The target was a MoaD/ThiS family protein from a Deltaproteobacteria bacterium.

Target sequence: MARVRVKLAGMIERRMVNQVYEEELEKELRLKELFERLDKKGGRSKRYFKQMLKLPIQPVLLINGEQSDLPEALEKVVKDGDEIALLMPMAGG

Starting nanobody (VHH), numbered sequentially along the chain: DVQLQESGGGLVQAGGSLRLSCAASGSILSLNAIGWWRQAPGKEREFVARIDRDGKIKLADSVKGRFTISIDSAENTLALQMNRLKPEDTAVYYCFAWDGDTYWGQGTQVTVSS

Predicted complex (target, then binder):
């Protein structure tokens, strides 16, 4: 069972979104599957990860404080203790 | 959805060259990225190369200097020129597209004999 922390922050549809998730994963997930799981928890109108990834200005993905390239990093398996951040700049929008 | 079809795989001797092609159903220029991954027997799928929407190219370290990635916008195709092939390059090569969702082709086999 892996324990992971995920931060999501940025301007989505003219609202500042700042979310922190703490998850225990009972099975192995790729990062894209983790983001899909978190979007499902937020309800149908709050698919923030999907919305961020589809924007023309691509977000910055940090894994354990280091920038990872999109979309490659979405295929990686999430490990126990991972700290993940998906971040959009506020300016330039 | 983006539909992708690879072609150009085959058997080649070490030191040889192959050119892979990927045809896409929608405009390649509207994608956030398009590129290639590969999977050798018994190994995980690994990144090979991509072109992002700004035309910026990324190549895996293992193929730098040997592989070239390009887009033919008139034909709406992605190409991978593979030179100085090694047995380690033997794999199924997958075209991928990225627009916030990931789309994969069916794959094309490249076999490099020593």

All structures and outcomes described here were computed, and none has been tested in the laboratory.

The first variant carried K58Y, in CDR2, and was predicted to bind about as well as the starting design. The binder's Lys58 had rested against the target's Asp69 and formed salt bridges with Asp69 and Glu72, whereas tyrosine made no lasting contact. These charge pairs therefore seemed dispensable, perhaps because exposed salt bridges gain little over solvation. The starting design remained the running best.

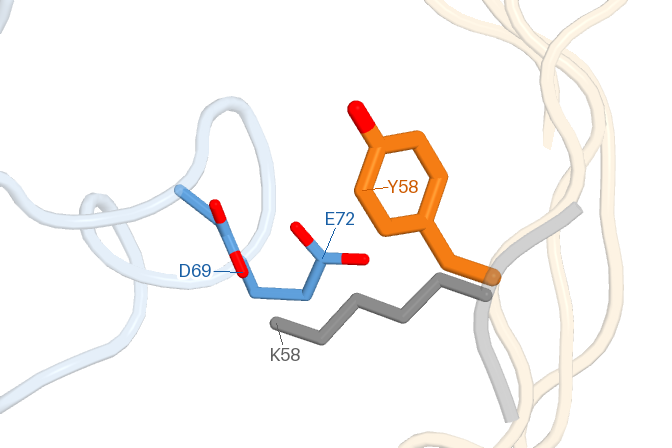
K58Y near Asp69 and Glu72, with the old side chain in gray, the new one in orange and target residues in blue. Here and below, any dashes link polar atoms that lie close in one sampled model; the discussion ignores those that don't recur across predictions.

W98Y, in CDR3, was predicted to boost binding. Tryptophan had lain against the target's Leu53, Pro71 and Leu74 and hydrogen-bonded to Gln58. Tyrosine gave up Leu53 but kept the rest and also packed against Gln58. A smaller ring with a polar tip may have better suited this hydrophobic patch and its bordering glutamine. The variant became the running best.

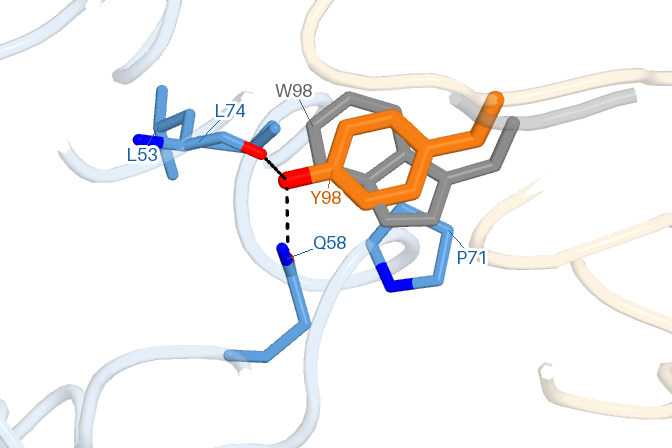
W98Y with the target's Leu53, Gln58, Pro71 and Leu74.

With G100N, also in CDR3, the nanobody underperformed severely in silico. Gly100 had only grazed the target's Leu53 and Lys54, and the asparagine variant could not be placed reliably on the target. Glycine may have allowed a close approach, or a loop conformation, that a side chain would prevent. It was retained.

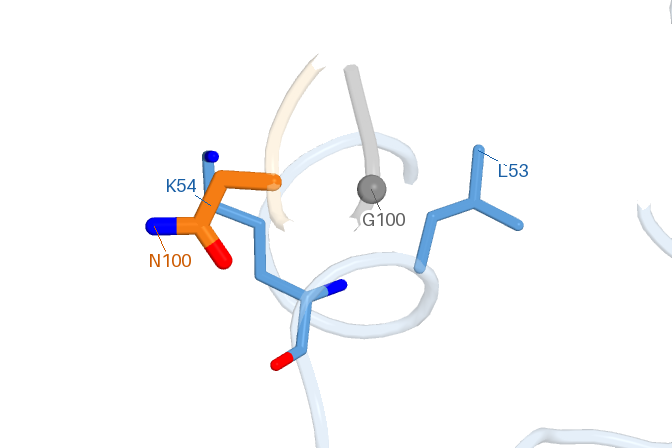
G100N overlaid on the earlier design's pose, beside the target's Leu53 and Lys54.

The CDR2 mutation R50F was predicted to diminish binding greatly and was discarded. Arg50 had packed against the target's Glu72, formed a salt bridge with it and donated a hydrogen bond to the backbone of Leu70. No dependable complex emerged with phenylalanine, which can supply neither the charge nor the hydrogen bond that this acidic region probably required.

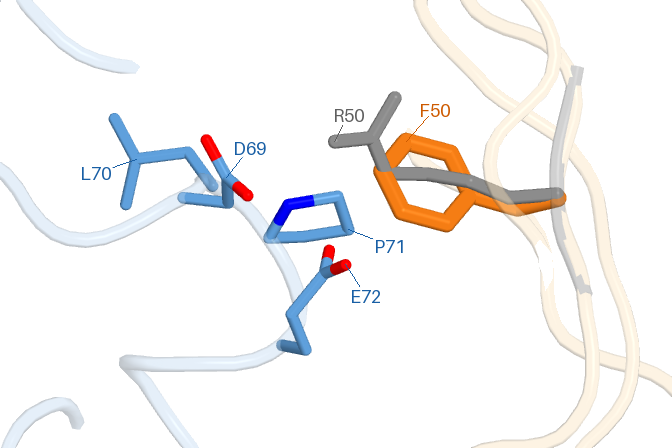
R50F overlaid on the earlier design's pose, near the target's Asp69, Leu70, Pro71 and Glu72.

The variant bearing T102V, in CDR3, was predicted to bind more weakly than the running best. Threonine had lightly touched the target's Lys32 and Glu75. Valine instead brushed Pro71 and Leu74, and the binder's Ala33 lost its packing against Pro71. Since the two side chains are similar in size, the hydroxyl may have mattered beside these charged neighbours. Threonine stayed.

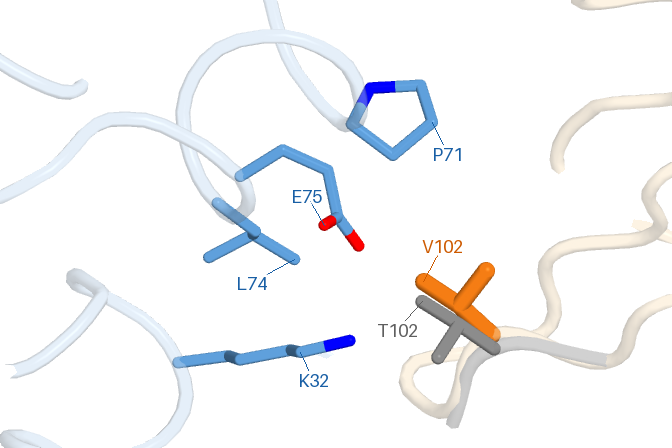
T102V with the target's Lys32, Pro71, Leu74 and Glu75.

G100V underperformed by a wide margin in silico and was set aside. The faint contact of glycine with the target's Leu53 and Lys54 gave way to a complex with no trustworthy arrangement. A hydrophobic side chain had now fared as poorly as a polar one, suggesting a constraint of space or backbone geometry.

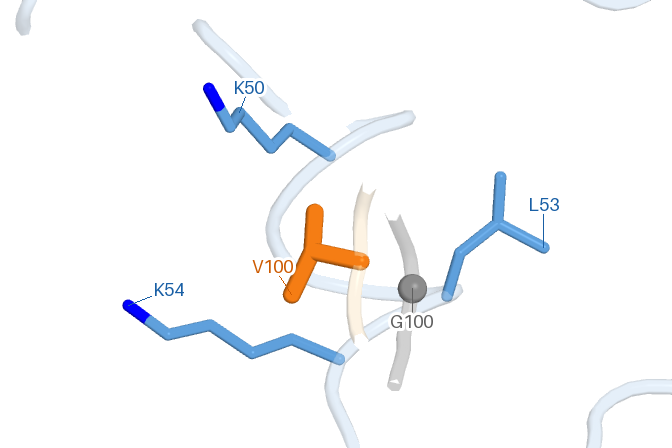
G100V beside the target's Lys50, Leu53 and Lys54.

A33L in CDR1 and T102I in CDR3 were together predicted to diminish binding sharply. In the running best, Ala33 sat against the target's Pro71 and Thr102 skimmed Lys32 and Glu75, but the variant's position was uncertain. Leucine might have crowded Pro71, and isoleucine removed the same hydroxyl as valine had. Their effects could not be separated, and neither was kept.

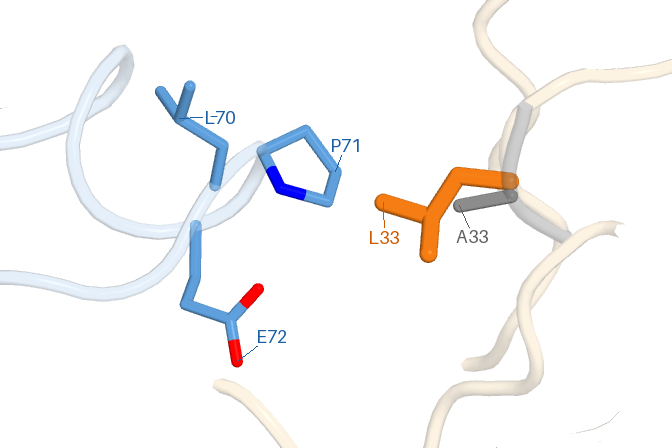
A33L overlaid on the earlier design's pose, near the target's Leu70, Pro71 and Glu72.

N32F, in CDR1, outperformed the running best in silico. Asparagine had hydrogen-bonded to the backbone of the target's Leu53 and Leu55 and packed against Gln58. Phenylalanine exchanged those bonds for packing across Lys54, Leu55, Pro56 and Gln58, where a helix runs into a loop. Covering this surface with a ring apparently outweighed both the lost bonds and the loss of the hydrogen bond from the binder's Arg50 to the target's Leu70. N32F joined W98Y in the running best.

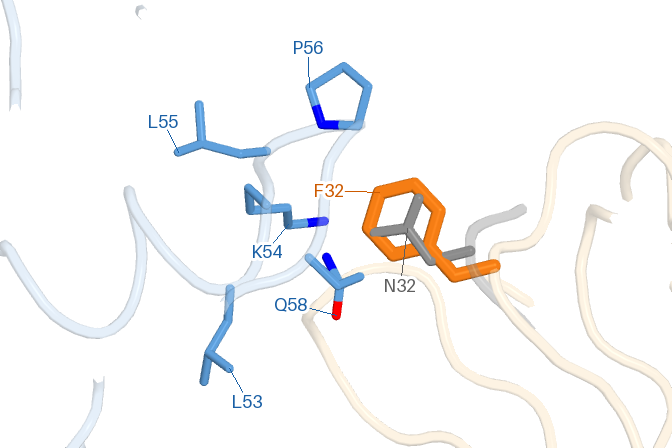
N32F with the target's Leu53, Lys54, Leu55, Pro56 and Gln58.

F32I was predicted to diminish binding. Isoleucine still met the target's Lys54 and Gln58 but no longer reached Leu55 or Pro56, and the binder's Tyr98 stopped packing against Gln58. Hydrophobicity alone thus appeared insufficient, with the breadth of the ring a likely advantage. Phenylalanine was retained.

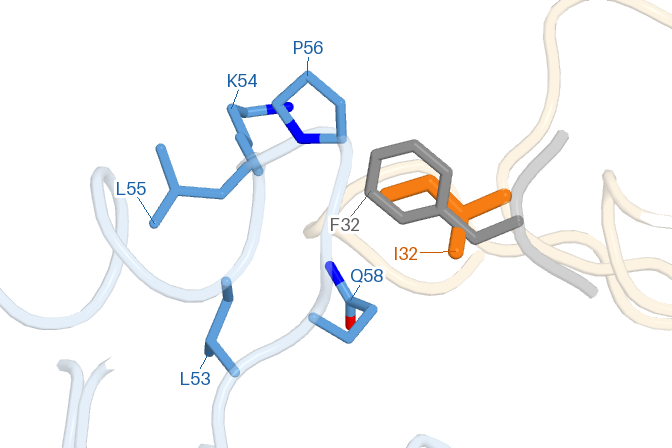
F32I with the target's Leu53, Lys54, Leu55, Pro56 and Gln58.

A variant combining D99T and G100E in CDR3 was predicted to bind far more weakly and was rejected. The binder's Asp99 had held the target's Lys54 through a salt bridge and a backbone hydrogen bond, with Gly100 just touching Leu53 and Lys54. No credible binding mode remained. Removing the aspartate's charge may have contributed, but the earlier results suggested that replacing glycine could have sufficed.

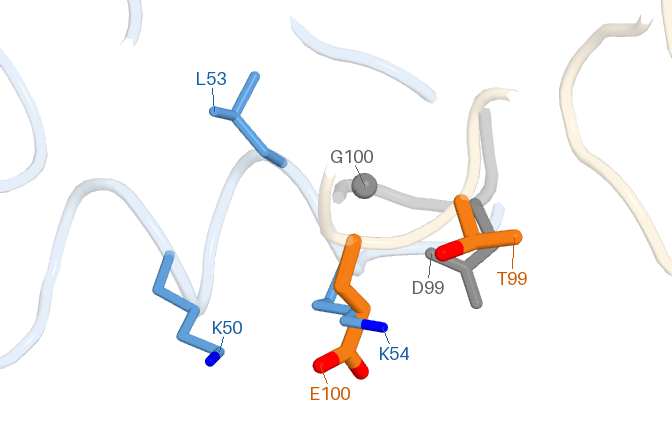
D99T and G100E overlaid on the earlier design's pose, near the target's Lys50, Leu53 and Lys54.

A33S in CDR1 and D54F in CDR2 were jointly predicted to boost binding. Serine only brushed the target's Pro71, as alanine had by this stage, and neither aspartate nor phenylalanine at binder position 54 made a persistent contact. Elsewhere, the binder's Lys58 lost its salt bridge to the target's Glu72. The contacts did not explain the gain, and neither mutation could be credited alone. Both entered the running best.

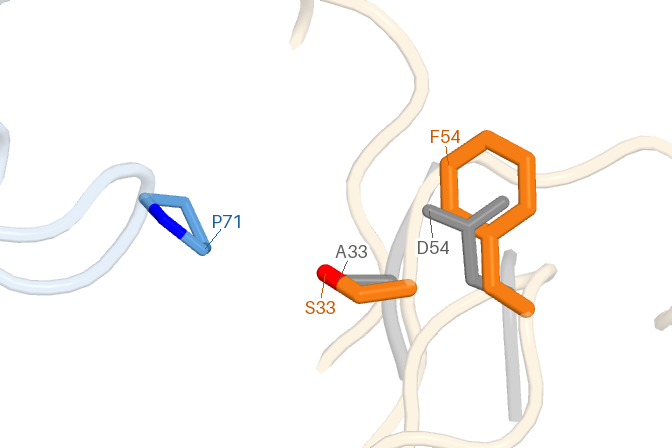
A33S and D54F, shown with the target's Pro71.

Pairing R50Y in CDR2 with G100M in CDR3 gave a variant that underperformed markedly in silico. Arg50 had formed salt bridges with the target's Asp69 and Glu72, while Gly100 lay at the edge of Leu53 and Lys54. The variant had no well-defined placement. Each position had already proved sensitive on its own, so either mutation might have been responsible, and both were dropped.

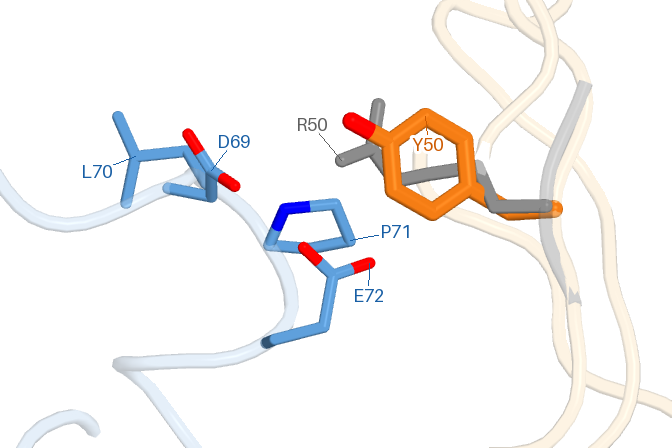
R50Y overlaid on the earlier design's pose, near the target's Asp69, Leu70, Pro71 and Glu72.

For Y98I, in CDR3, the prediction was much weaker binding. Tyrosine had hydrogen-bonded to the target's Gln58 and packed against Gln58, Pro71 and Leu74, whereas isoleucine yielded no reliable complex. Tryptophan and tyrosine both offered a ring and a hydrogen-bonding group, and the shorter, purely aliphatic side chain probably could not span the site. Tyr98 was kept.

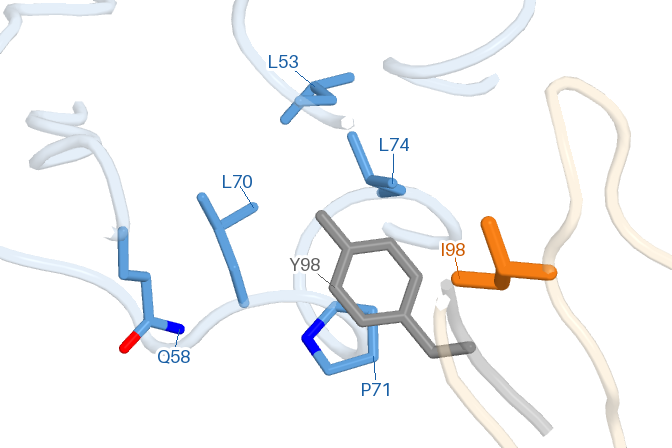
Y98I with the target's Leu53, Gln58, Leu70, Pro71 and Leu74.

F32R, in CDR1, underperformed in silico. Arginine restored the hydrogen bonds that asparagine had made to the backbone of the target's Leu53 and Leu55, but forfeited the ring's packing against Lys54, Pro56 and Gln58. The binder's Arg53 also ceased to pack against Pro56, and its Tyr98 lost hold of Gln58. This surface again seemed to favor aromatic packing over backbone hydrogen bonds, and Phe32 remained.

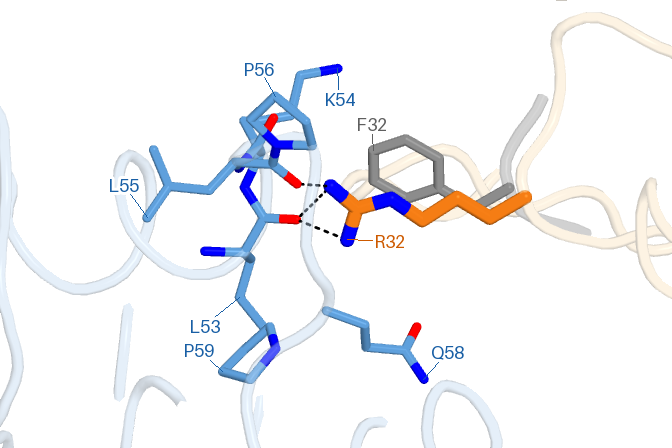
F32R with the target's Leu53, Lys54, Leu55, Pro56, Gln58 and Pro59.

A large fall in binding was predicted for R53Y, in CDR2. Arginine had lain against the target's Pro56 and hydrogen-bonded to its backbone, while tyrosine formed no stable contact. A long, flexible donor could presumably reach this loop in a way that a rigid ring could not. The running best was unchanged.

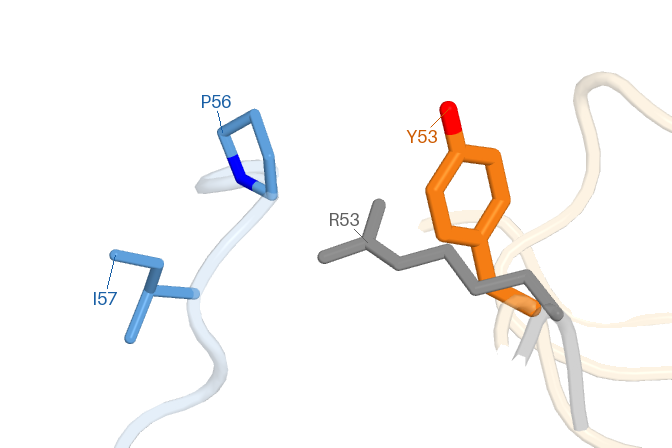
R53Y beside the target's Pro56 and Ile57.

Y103W, in CDR3, left predicted binding essentially unchanged. Tyrosine had made only glancing contact with the target's Lys54, and tryptophan did not consistently touch the target, as would fit a peripheral position. The mutation was not adopted.

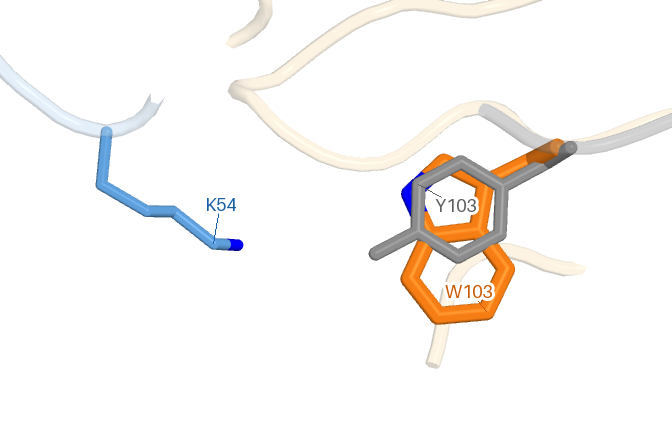
Y103W beside the target's Lys54.

The best design overall carried N32F, A33S, D54F and W98Y. It far outperformed the starting nanobody in silico, and its interface was modelled with confidence.

Its sequence was: DVQLQESGGGLVQAGGSLRLSCAASGSILSLFSIGWWRQAPGKEREFVARIDRFGKIKLADSVKGRFTISIDSAENTLALQMNRLKPEDTAVYYCFAYDGDTYWGQGTQVTVSS

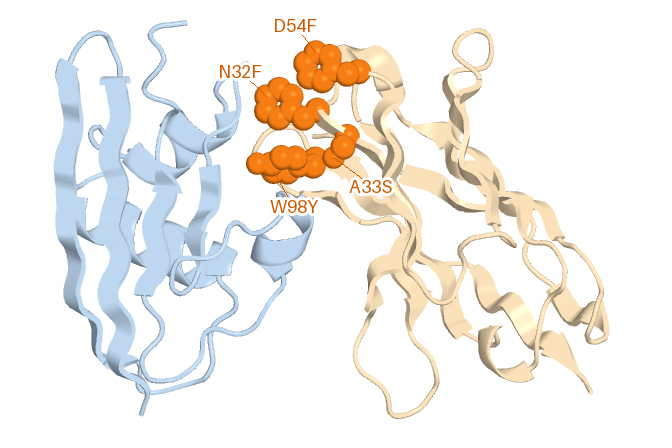
The final complex, with the target in pale blue, the binder in pale orange and side chains that differ from the start as orange spheres.

Taken together, the predictions favored aromatic residues on either side of the target's Gln58. Phenylalanine at binder position 32 covered the target's Lys54 and Pro56, and tyrosine at position 98 hydrogen-bonded to Gln58 while reaching Pro71 and Leu74. They also favored arginine at binder position 50, facing the target's Asp69 and Glu72, and at position 53, against Pro56. In CDR3, the preferred arrangement kept glycine at position 100 and threonine at 102, which finally hydrogen-bonded to the target's Lys32.

Other contacts were present but never tested individually. The binder's Asp99 paired with the target's Lys54, and its Asp101 with Lys50 and Lys54. Its Phe96 rested on Pro71, and the framework residues Trp37, Phe47 and Trp104 covered the helical stretch bearing Glu72 and Glu75. Ser33 and Phe54 in the binder were supported only as a pair, while its positions 58 and 103 tolerated the substitutions tried.

The predictions argued against adding a side chain at binder position 100, replacing Arg50 or Arg53 with an aromatic residue, exchanging the ring at 32 or 98 for a non-aromatic side chain, and making position 102 hydrophobic.